# Nanobody substitutions against an Asp23/Gls24 family protein

The target is an Asp23/Gls24 family envelope stress response protein from *Nonomuraea jabiensis*, possibly a single domain of it.

Target sequence: MAGLSGGLFGTVATYLPGRRLTGVSVNDRAVEIAIVATMERPLTETADEVRRAVTDLAGERRVNVRIDDIVEGP

Starting nanobody (both chains are numbered sequentially): QVQLVESGGGVVQTGDSLMLSCTVSGHISSDNFMGWFRQTPRKQREFVAAISYDEDVTIYGNSVKGRFTVSRDNAKNMVYLRMNSLKPEDTAVYFCAVRGDYNGRPPRAEYVLYWGQGTQVTVSS

Predicted complex (target, then binder):
């Protein structure tokens, strides 16, 4: 597991209510947020919403989204 | 016309790393994803990894998560697959691929718009 874990995961989760967060890693240039997404929406729209939600947390780092699974929905 | 040409395949040992490259010629839409599939004889092509045009969304197949990294360089029209901790099960022909965004369609070979010709990766025990 790369990057910070534990407390950072919990902190990011509070910024993403209703999302299925599966991982967080961070380095000097970027924060990578892993989620489970649904097929009902374009992944780029889902990623944009995640990025906007965590902008303040990320600071000057880029926010990258890794999709760990795509499910058909609830 | 879009053409994809893979390179970087070869024979390596279990545990080694290898990086594949894909040169893209022609125009692809900014809402396309680029990525990699692989195929062993007598099996359907298996999804490996994909990355968005803006480089900010990635997807990995379960068998390669944590070991492979997909990336792209739009200025050079290149897509890469860095493969670490290689296993004999990773032996396959690896294909570069282009598809649209994931909107109601899973990461399956039948939704690919353009294929490369493939590059062989062989991982010895």
């Amino acid at each position: 597991m790369a990057g910070l874990s534990g407390g950072l995961f919990g902190t990011v989760a509070t910024y993403l209510p209703g999302r299925r967060l599966t991982g967080v890693s961070v380095n000097d240039r970027a924060v990578e947020i892993a989620i489970v997404a649904t097929m009902e929406r374009p992944l780029t729209e889902t990623a944009d919403e995640v990025r906007r939600a965590v902008t303040d947390l990320a600071g000057e780092r880029r926010v990258n989204v890794r999709i760990d699974d795509i499910v058909e929905g609830p | 016309q879009v053409q994809l040409v893979e390179s970087g395949g070869g024979v390596v040992q279990t545990g080694d790393s290898l990086m594949l490259s894909c040169t893209v010629s022609g125009h692809i839409s900014s809402d396309n994803f680029m990525g990699w599939f692989r195929q062993t004889p007598r099996k359907q092509r298996e999804f490996v990894a994909a990355i968005s045009y803006d480089e900010d969304v990635t997807i990995y197949g379960n068998s390669v998560k944590g070991r492979f990294t997909v990336s792209r360089d739009n200025a050079k029209n290149m897509v890469y697959l860095r493969m670490n901790s290689l296993k004999p099960e990773d032996t396959a022909v690896y294909f570069c691929a282009v598809r649209g965004d994931y909107n109601g369609r899973p990461p399956r070979a039948e939704y690919v718009l353009y294929w490369g010709q493939g590059t062989q990766v062989t991982v010895s025990s």

Every structure here, and the effect of every sequence change, is inferred from computer predictions rather than measured.

## Tyrosine in place of Asp101

The binder's Asp101, in CDR3, rests against the target's Pro42 and Thr44 and hydrogen-bonds to Thr44 and the Leu43 backbone. What verdict would you give tyrosine here?

Very unfavourable: predicted binding drops sharply, and the starting design remains the template for the next round. No reliable complex emerges. A bulky ring probably fits poorly where the small aspartate sits.

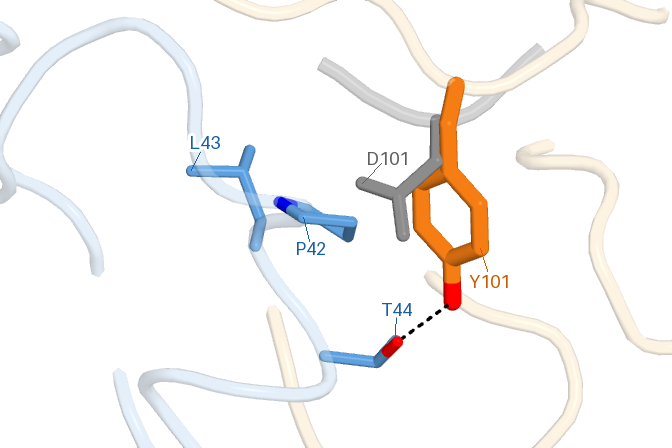
Tyrosine in place of Asp101 near the target's Pro42, Leu43 and Thr44, with the old side chain gray, the new one orange and target residues blue. Each close-up shows one of several predicted models, with close polar atoms joined by dashes; a bond that most other predictions lack is treated as absent in the text.

## Arginine in place of Gly104

The binder's Gly104 makes a backbone hydrogen bond with the target's Met39. Is arginine bad news for binding?

Yes, predicted binding suffers, and the template stays. The variant's placement is uncertain, but a long, positive side chain may be unwelcome near the target's Arg41.

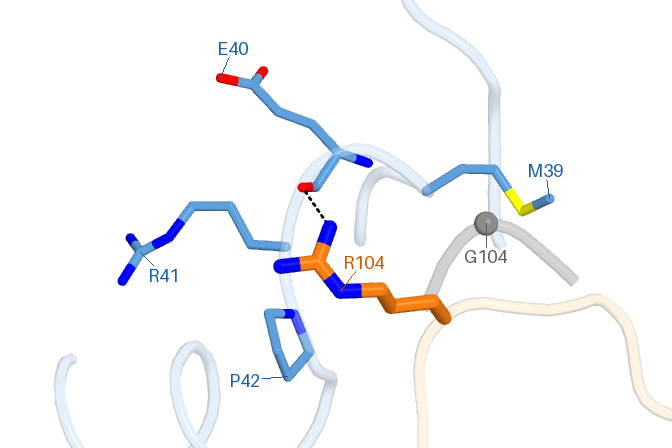
Arginine in place of Gly104, with target residues Met39 to Pro42.

## Leucine in place of Val57, tyrosine in place of Pro106

The binder's Val57, in CDR2, touches the target's Ile67, while its Pro106 touches Met39. How does this variant bind compared with the template?

More tightly, by prediction, and it becomes the template. Leu57 reaches the target's Thr44, Ala47 and Val65 as well as Ile67, and Tyr106 spans Met39 and Ile70. The binder's Tyr60 also gains a backbone hydrogen bond with Ile67. Both larger side chains plausibly cover more nonpolar surface, though their contributions cannot be separated.

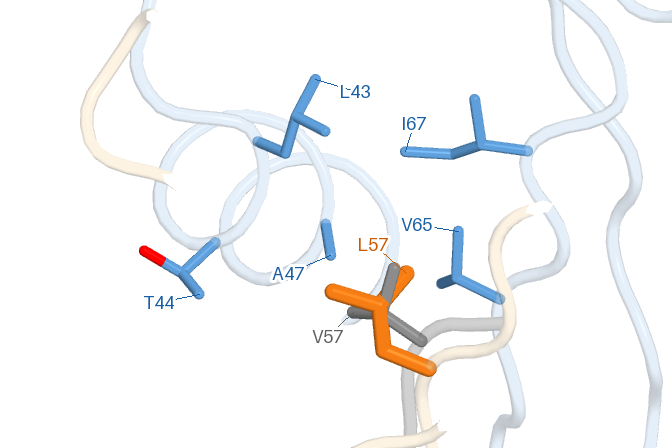
Leucine in place of Val57, with the target's Leu43, Thr44, Ala47, Val65 and Ile67.

## Threonine in place of Asp56, leucine in place of Gly104, aspartate in place of Leu113

The binder's Asp56 forms a salt bridge with the target's Arg51 and a backbone bond with Val65. Its Gly104 now only grazes the target, and Leu113 has no lasting contact. Do these substitutions make the binder less effective?

No, it is predicted to be more effective, and all three enter the template. Thr56 hydrogen-bonds to Arg51 and keeps the backbone bond, so the salt bridge appears dispensable. Leu104 makes only glancing contact and Asp113 none that persists, while the binder's Arg105 settles against the target's Arg41. No single substitution can take the credit.

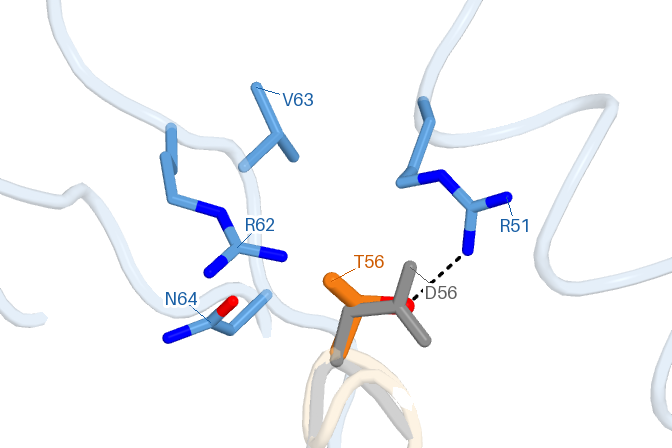
Threonine in place of Asp56, with the target's Arg51, Arg62, Val63 and Asn64.

## Aspartate in place of Thr58, tryptophan in place of Tyr102, arginine in place of Pro107

The binder's Thr58 pairs through its backbone with the target's Val65 and Ile67. Its Tyr102 makes a backbone hydrogen bond to Thr44, and Pro107 leans on Leu43. Is this a gain-of-affinity combination?

No, predicted affinity falls steeply, and the template stands. No trustworthy pose shows why. Aspartate favours strands less than threonine does and might weaken the pairing, but either CDR3 substitution could be responsible.

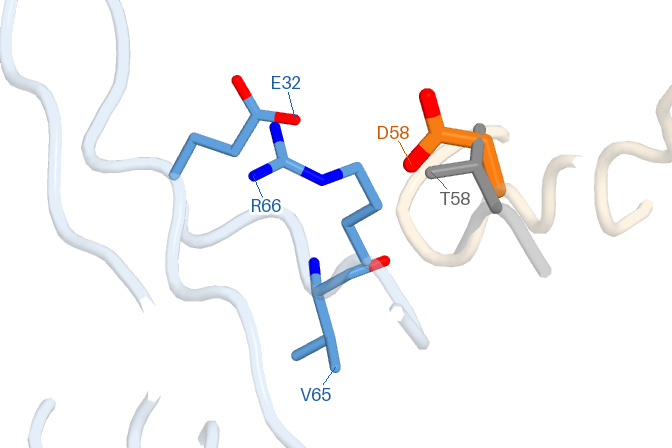
Aspartate in place of Thr58, with the target's Glu32, Val65 and Arg66.

## Lysine in place of Arg105, arginine in place of Pro107

The binder's Arg105 lies along the target's Met39, Glu40 and Arg41, and its Pro107 meets Leu43. What is your verdict on this pair?

Strongly unfavourable: modelled binding goes far down, and neither is kept. Lys105 holds no stable contact, Arg107 touches Ile70, and the binder's Tyr106 leaves Met39. Lysine may be unable to replace arginine's broad, flat tip, or losing proline may loosen the loop.

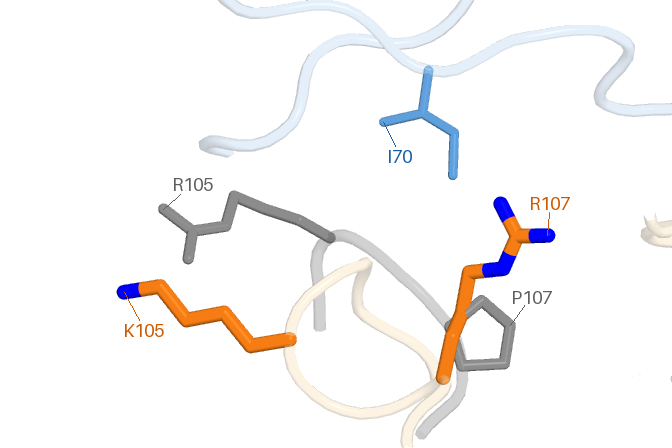
Lysine in place of Arg105 and arginine in place of Pro107 near the target's Ile70, with the old binder superimposed on the new pose.

## Alanine in place of Ile59, glutamine in place of Leu104, phenylalanine in place of Tyr106

The binder's Ile59 contacts the target's Leu43 and Ile67. Its Leu104 brushes Arg41 to Leu43, and Tyr106 covers Met39 and Ile70. Is this trio bad news?

Yes, computed binding weakens, so the template is unchanged. Ala59 reaches only Ile67, Gln104 remains marginal, and Phe106 loses its hold on the target. Reduced nonpolar packing is a likely cause.

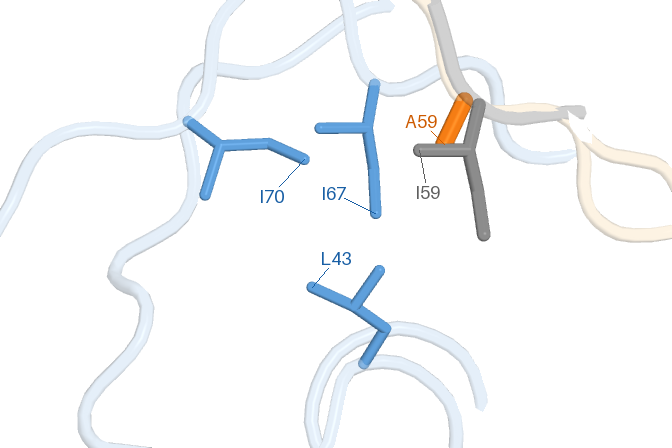
Alanine in place of Ile59, with the target's Leu43, Ile67 and Ile70.

## Isoleucine in place of Thr58, tyrosine in place of Leu104

The binder's Thr58 bonds to the backbone of the target's Val65 and Ile67, while its Leu104 skims Arg41 to Leu43. How does the variant compare with the template?

It is predicted to bind more weakly and is set aside. Ile58 keeps both bonds and Tyr104 gains a backbone bond with Leu43, but the binder's Arg105 loses Arg41. The contacts do not clearly explain the decline.

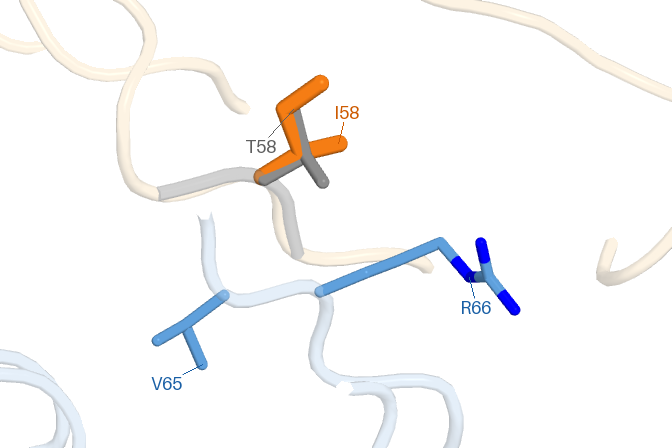
Isoleucine in place of Thr58, with the target's Val65 and Arg66.

## Aspartate in place of Asn32

The binder's Asn32, in CDR1, has no persistent contact with the target. Does aspartate render the binder less effective?

No, more effective in the prediction, and Asp32 joins the template. It makes no lasting contact either, so any explanation, such as altered loop shape or overall charge, is speculative.

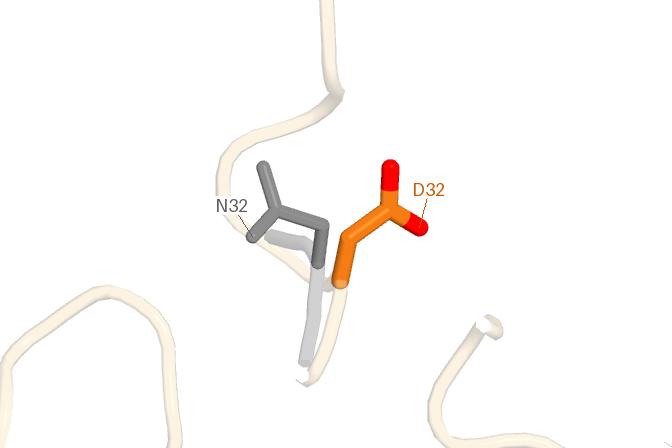
Aspartate in place of Asn32, with no target residue near enough to draw.

## Valine in place of Thr56, isoleucine in place of Thr58

The binder's Thr56 hydrogen-bonds to the target's Arg51, and both threonines pair with the target's strand. Do these substitutions raise affinity?

No, they greatly reduce predicted affinity, and the template stays. Val56 packs against Ala47, Arg51 and Val65 but loses the Arg51 hydrogen bond, while Ile58 adds contact with Asn64. The binder's Tyr60 loses its bond with Ile67, and its Asp54 nears the target's like-charged Asp48. Removing both hydroxyls may shift CDR2 in ways that extra packing cannot offset.

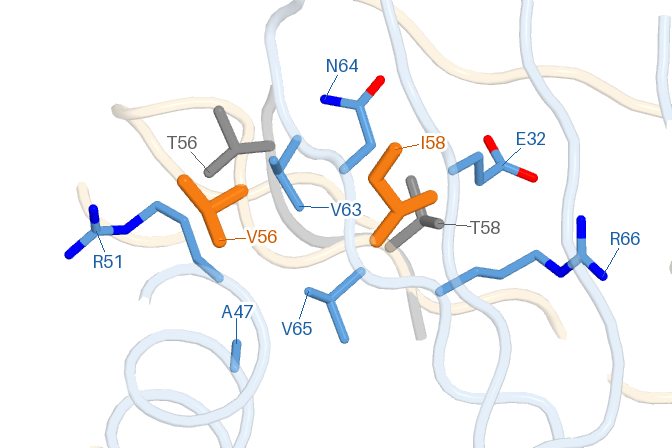
Valine in place of Thr56 and isoleucine in place of Thr58, with target residues including Ala47, Arg51, Asn64 and Val65.

## Threonine in place of Glu55, glutamine in place of Thr58, methionine in place of Ile59

The binder's Glu55 hardly reaches the target's Asn64. Its Thr58 pairs with Val65 and Ile67, and Ile59 sits on Leu43 and Ile67. What verdict do these substitutions earn?

Very unfavourable: expected binding plunges, and none is retained. The new residues keep the same contacts, yet the binder's Tyr60 loses its Ile67 bond, Leu104 leaves Leu43, and Arg105 leaves Pro42. Replacing two β-branched residues with flexible ones may unsettle the strand.

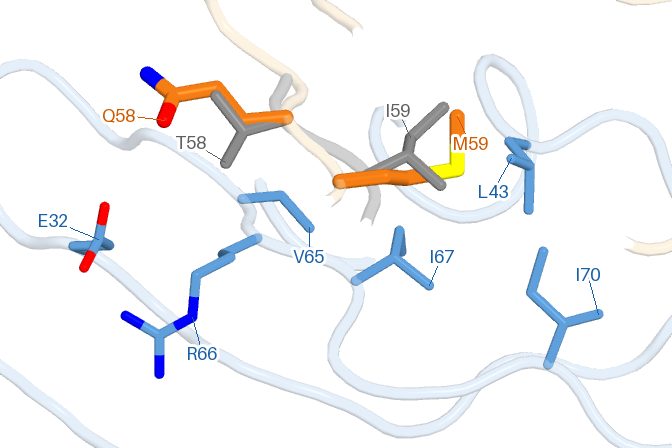
Glutamine in place of Thr58 and methionine in place of Ile59, with target residues including Leu43, Val65, Arg66 and Ile67.

## Isoleucine in place of Glu55

The binder's Glu55 only brushes the target's Asn64. Is isoleucine bad news here?

No, it is neutral news for predicted binding, and the template keeps glutamate. Ile55 is just as peripheral, suggesting that this side chain matters little.

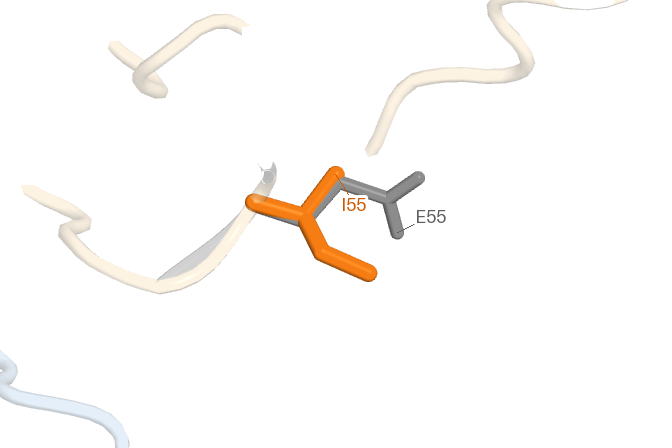
Isoleucine in place of Glu55, with no target residue close enough to show.

## Tryptophan in place of Tyr53, methionine in place of Arg99, glycine in place of Asp101

The binder's Tyr53 and Arg99 have no regular target contact, and its Asp101 now only grazes the target's Thr44. How does this variant bind relative to the template?

About equally well, by prediction, so the template stands. Trp53 and Met99 stay out of the interface, and Gly101 remains at its edge. Asp101's original hydrogen bonds seem unnecessary in this template.

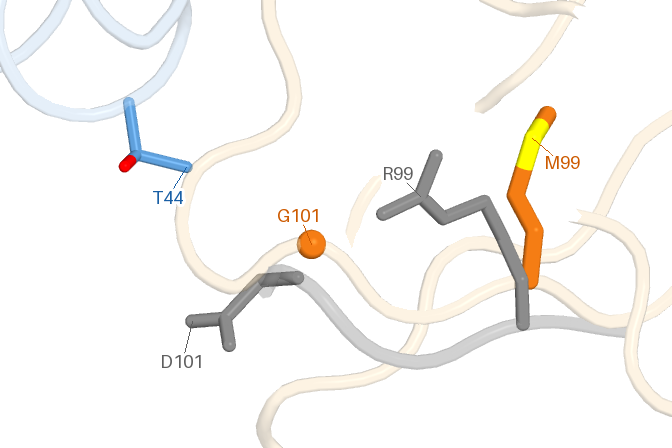
Glycine in place of Asp101 and methionine in place of Arg99, with the target's Thr44.

## Methionine in place of Phe33, serine in place of Thr58

The binder's Phe33 rests on the target's Thr44, and its Thr58 pairs with Val65 and Ile67. Does this change make the binder less effective?

Yes, the model rates it less effective, and it is dropped. Met33 fails to hold Thr44, while Ser58 keeps the backbone bonds. The missing ring or serine's weaker strand preference could account for the loss.

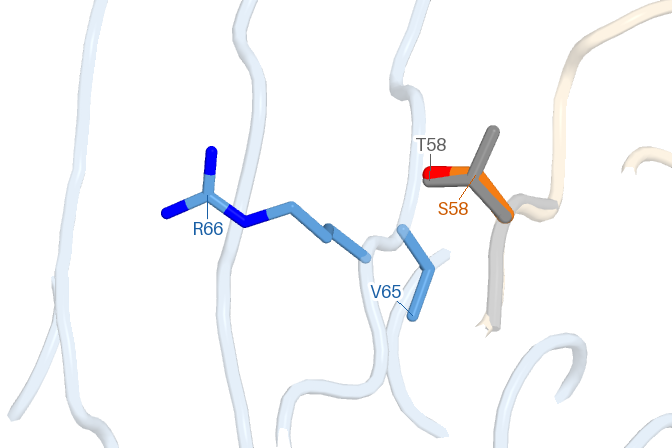
Serine in place of Thr58, with the target's Val65 and Arg66.

## Aspartate in place of Thr56, isoleucine in place of Leu57, tyrosine in place of Arg105

The binder's Thr56 bonds to the target's Arg51 and Val65, and Leu57 contacts Thr44, Ala47, Val65 and Ile67. Its Arg105 hydrogen-bonds to the Met39 and Glu40 backbone and lies against Met39, Arg41 and Pro42. Is this a gain-of-affinity set?

No, computed affinity is much lower, and the template holds. Asp56 restores the salt bridge, but Ile57 touches only Ala47, and Tyr105 keeps only Arg41 and Pro42. The lost packing and hydrogen bonds probably outweigh the recovered charge pair.

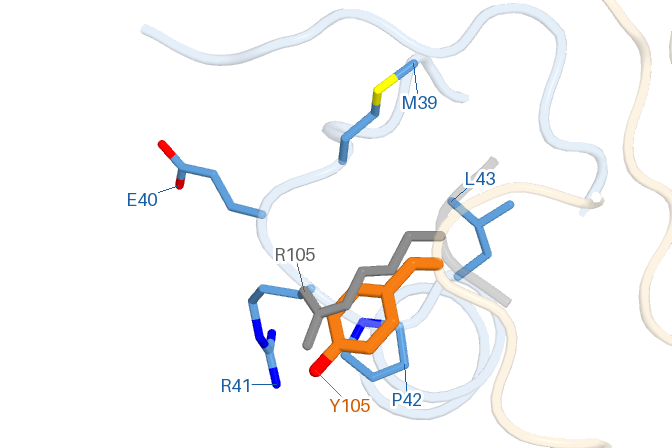
Tyrosine in place of Arg105, with target residues Met39 to Leu43.

## Glutamate in place of Thr56, phenylalanine in place of Leu57, arginine in place of Tyr106

The binder's Thr56 bonds to the target's Arg51 and Val65, Leu57 nestles between the target's helix and strand, and Tyr106 covers Met39 and Ile70. What is your verdict?

Highly unfavourable: predicted binding falls far below the template's, and the variant is discarded. No dependable pose is found. Phenylalanine may crowd the groove, and arginine may suit the nonpolar patch poorly, but neither is tested alone.

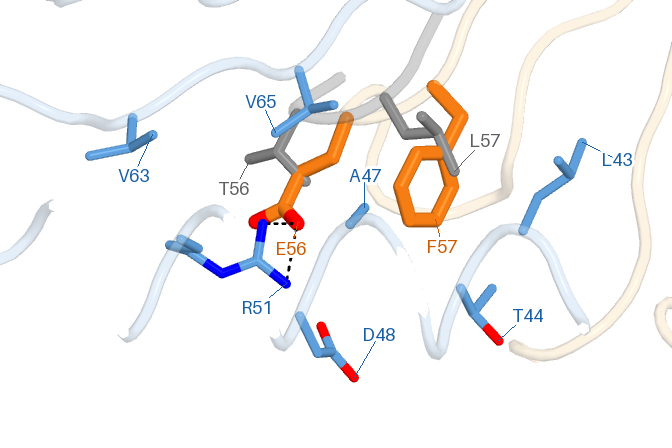
Phenylalanine in place of Leu57 and glutamate in place of Thr56, with target residues including Thr44, Ala47, Arg51 and Val65.

## Proline in place of Leu57

The binder's Leu57 touches the target's Thr44, Ala47, Val65 and Ile67. Is proline bad news for binding?

Yes, predicted binding suffers badly, and leucine stays. The complex cannot be modelled with confidence. Proline lacks leucine's reach and probably distorts the strand between two residues that bond to the target's backbone.

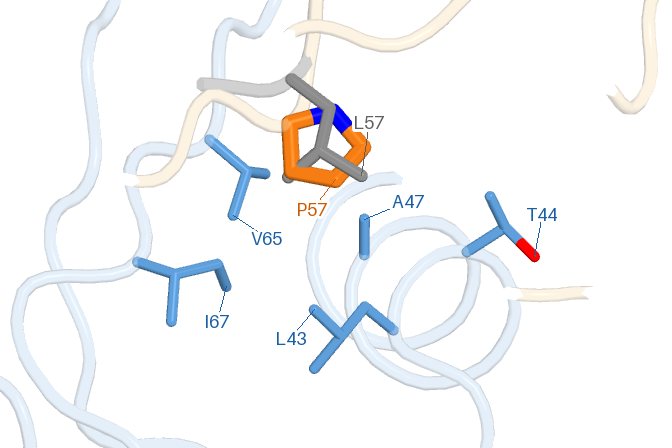
Proline in place of Leu57, with the target's Leu43, Thr44, Ala47, Val65 and Ile67.

## Phenylalanine in place of Leu57, proline in place of Thr58, valine in place of Arg105

The binder's Leu57 occupies the target's groove, Thr58 pairs with its strand, and Arg105 grips its Met39 to Pro42 loop. How does this variant compare with the template?

It is expected to bind far more weakly and is not kept. No convincing pose results. Proline has no backbone NH for strand pairing, and valine cannot copy arginine's side-chain hydrogen bonds, so several causes are plausible.

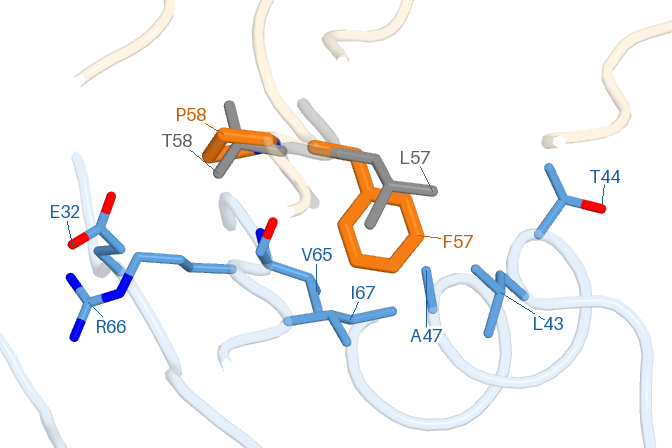
Phenylalanine in place of Leu57 and proline in place of Thr58, with the variant overlaid on the earlier pose near target residues including Ala47, Val65 and Ile67.

## Isoleucine in place of Leu104

In the current template, the binder's Leu104 both touches the target's Leu43 and shares a backbone hydrogen bond with it. Does isoleucine make the binder less effective?

No, it is predicted to be about equally effective, and the template keeps leucine. Ile104 makes the same contacts, so either aliphatic shape appears to fit.

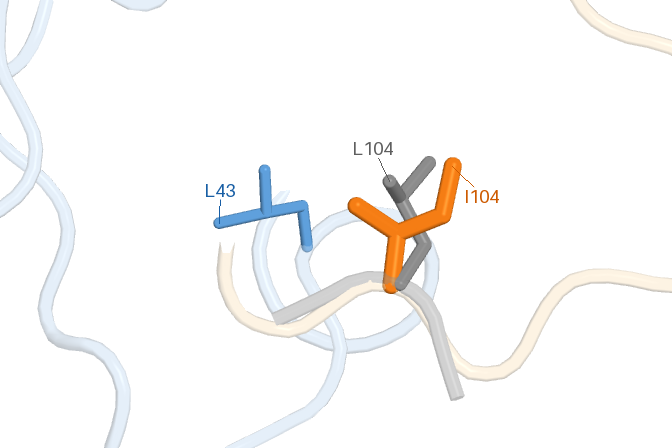
Isoleucine in place of Leu104, with the target's Leu43.

## The overall best design

The last template carries Asp32, Thr56, Leu57, Leu104, Tyr106 and Asp113. It has a confidently modelled interface and is predicted to bind far better than the starting nanobody.

Final sequence: QVQLVESGGGVVQTGDSLMLSCTVSGHISSDDFMGWFRQTPRKQREFVAAISYDETLTIYGNSVKGRFTVSRDNAKNMVYLRMNSLKPEDTAVYFCAVRGDYNLRYPRAEYVDYWGQGTQVTVSS

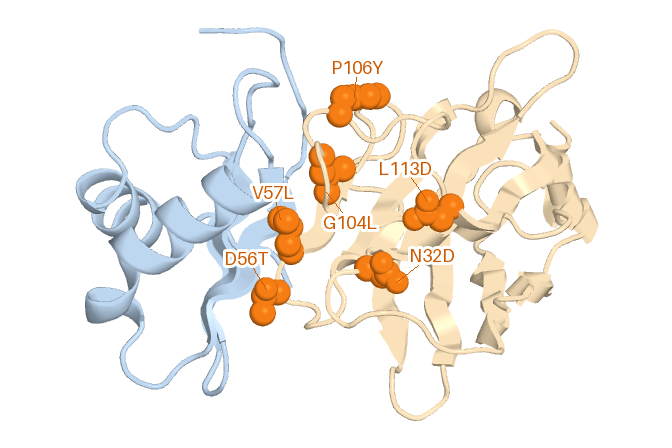
The whole final complex, with the target pale blue, the binder pale orange and side chains that differ from the start as orange spheres.

## What this target wants from a binder

The predictions favour a CDR2 strand paired with the target's Val65 to Ile67 through the backbones of binder residues 56, 58 and 60. The preferred side chains are threonine at 56 to hydrogen-bond with Arg51, leucine at 57 for the nonpolar groove, threonine at 58, and isoleucine at 59 over Leu43 and Ile67. Every variant replacing Thr58 fares worse, although each also carries other substitutions.

In CDR3, they favour leucine or isoleucine at 104 against the target's Leu43, arginine at 105 along the Met39 to Pro42 loop, tyrosine at 106 over Met39 and Ile70, and proline at 107 beside Ile70. The binder's Phe33 covers Thr44, and its framework Asn62 and Lys65 meet Asp69 and Asp68. Aspartate at binder position 32 helps without any evident contact, while positions 53, 55 and 99 appear tolerant.

The predictions argue against proline in the paired strand and, in the starting design, against tyrosine at 101 or arginine at 104. They also disfavour combinations that give up groove packing or Arg105's hydrogen bonds, even when a salt bridge is gained.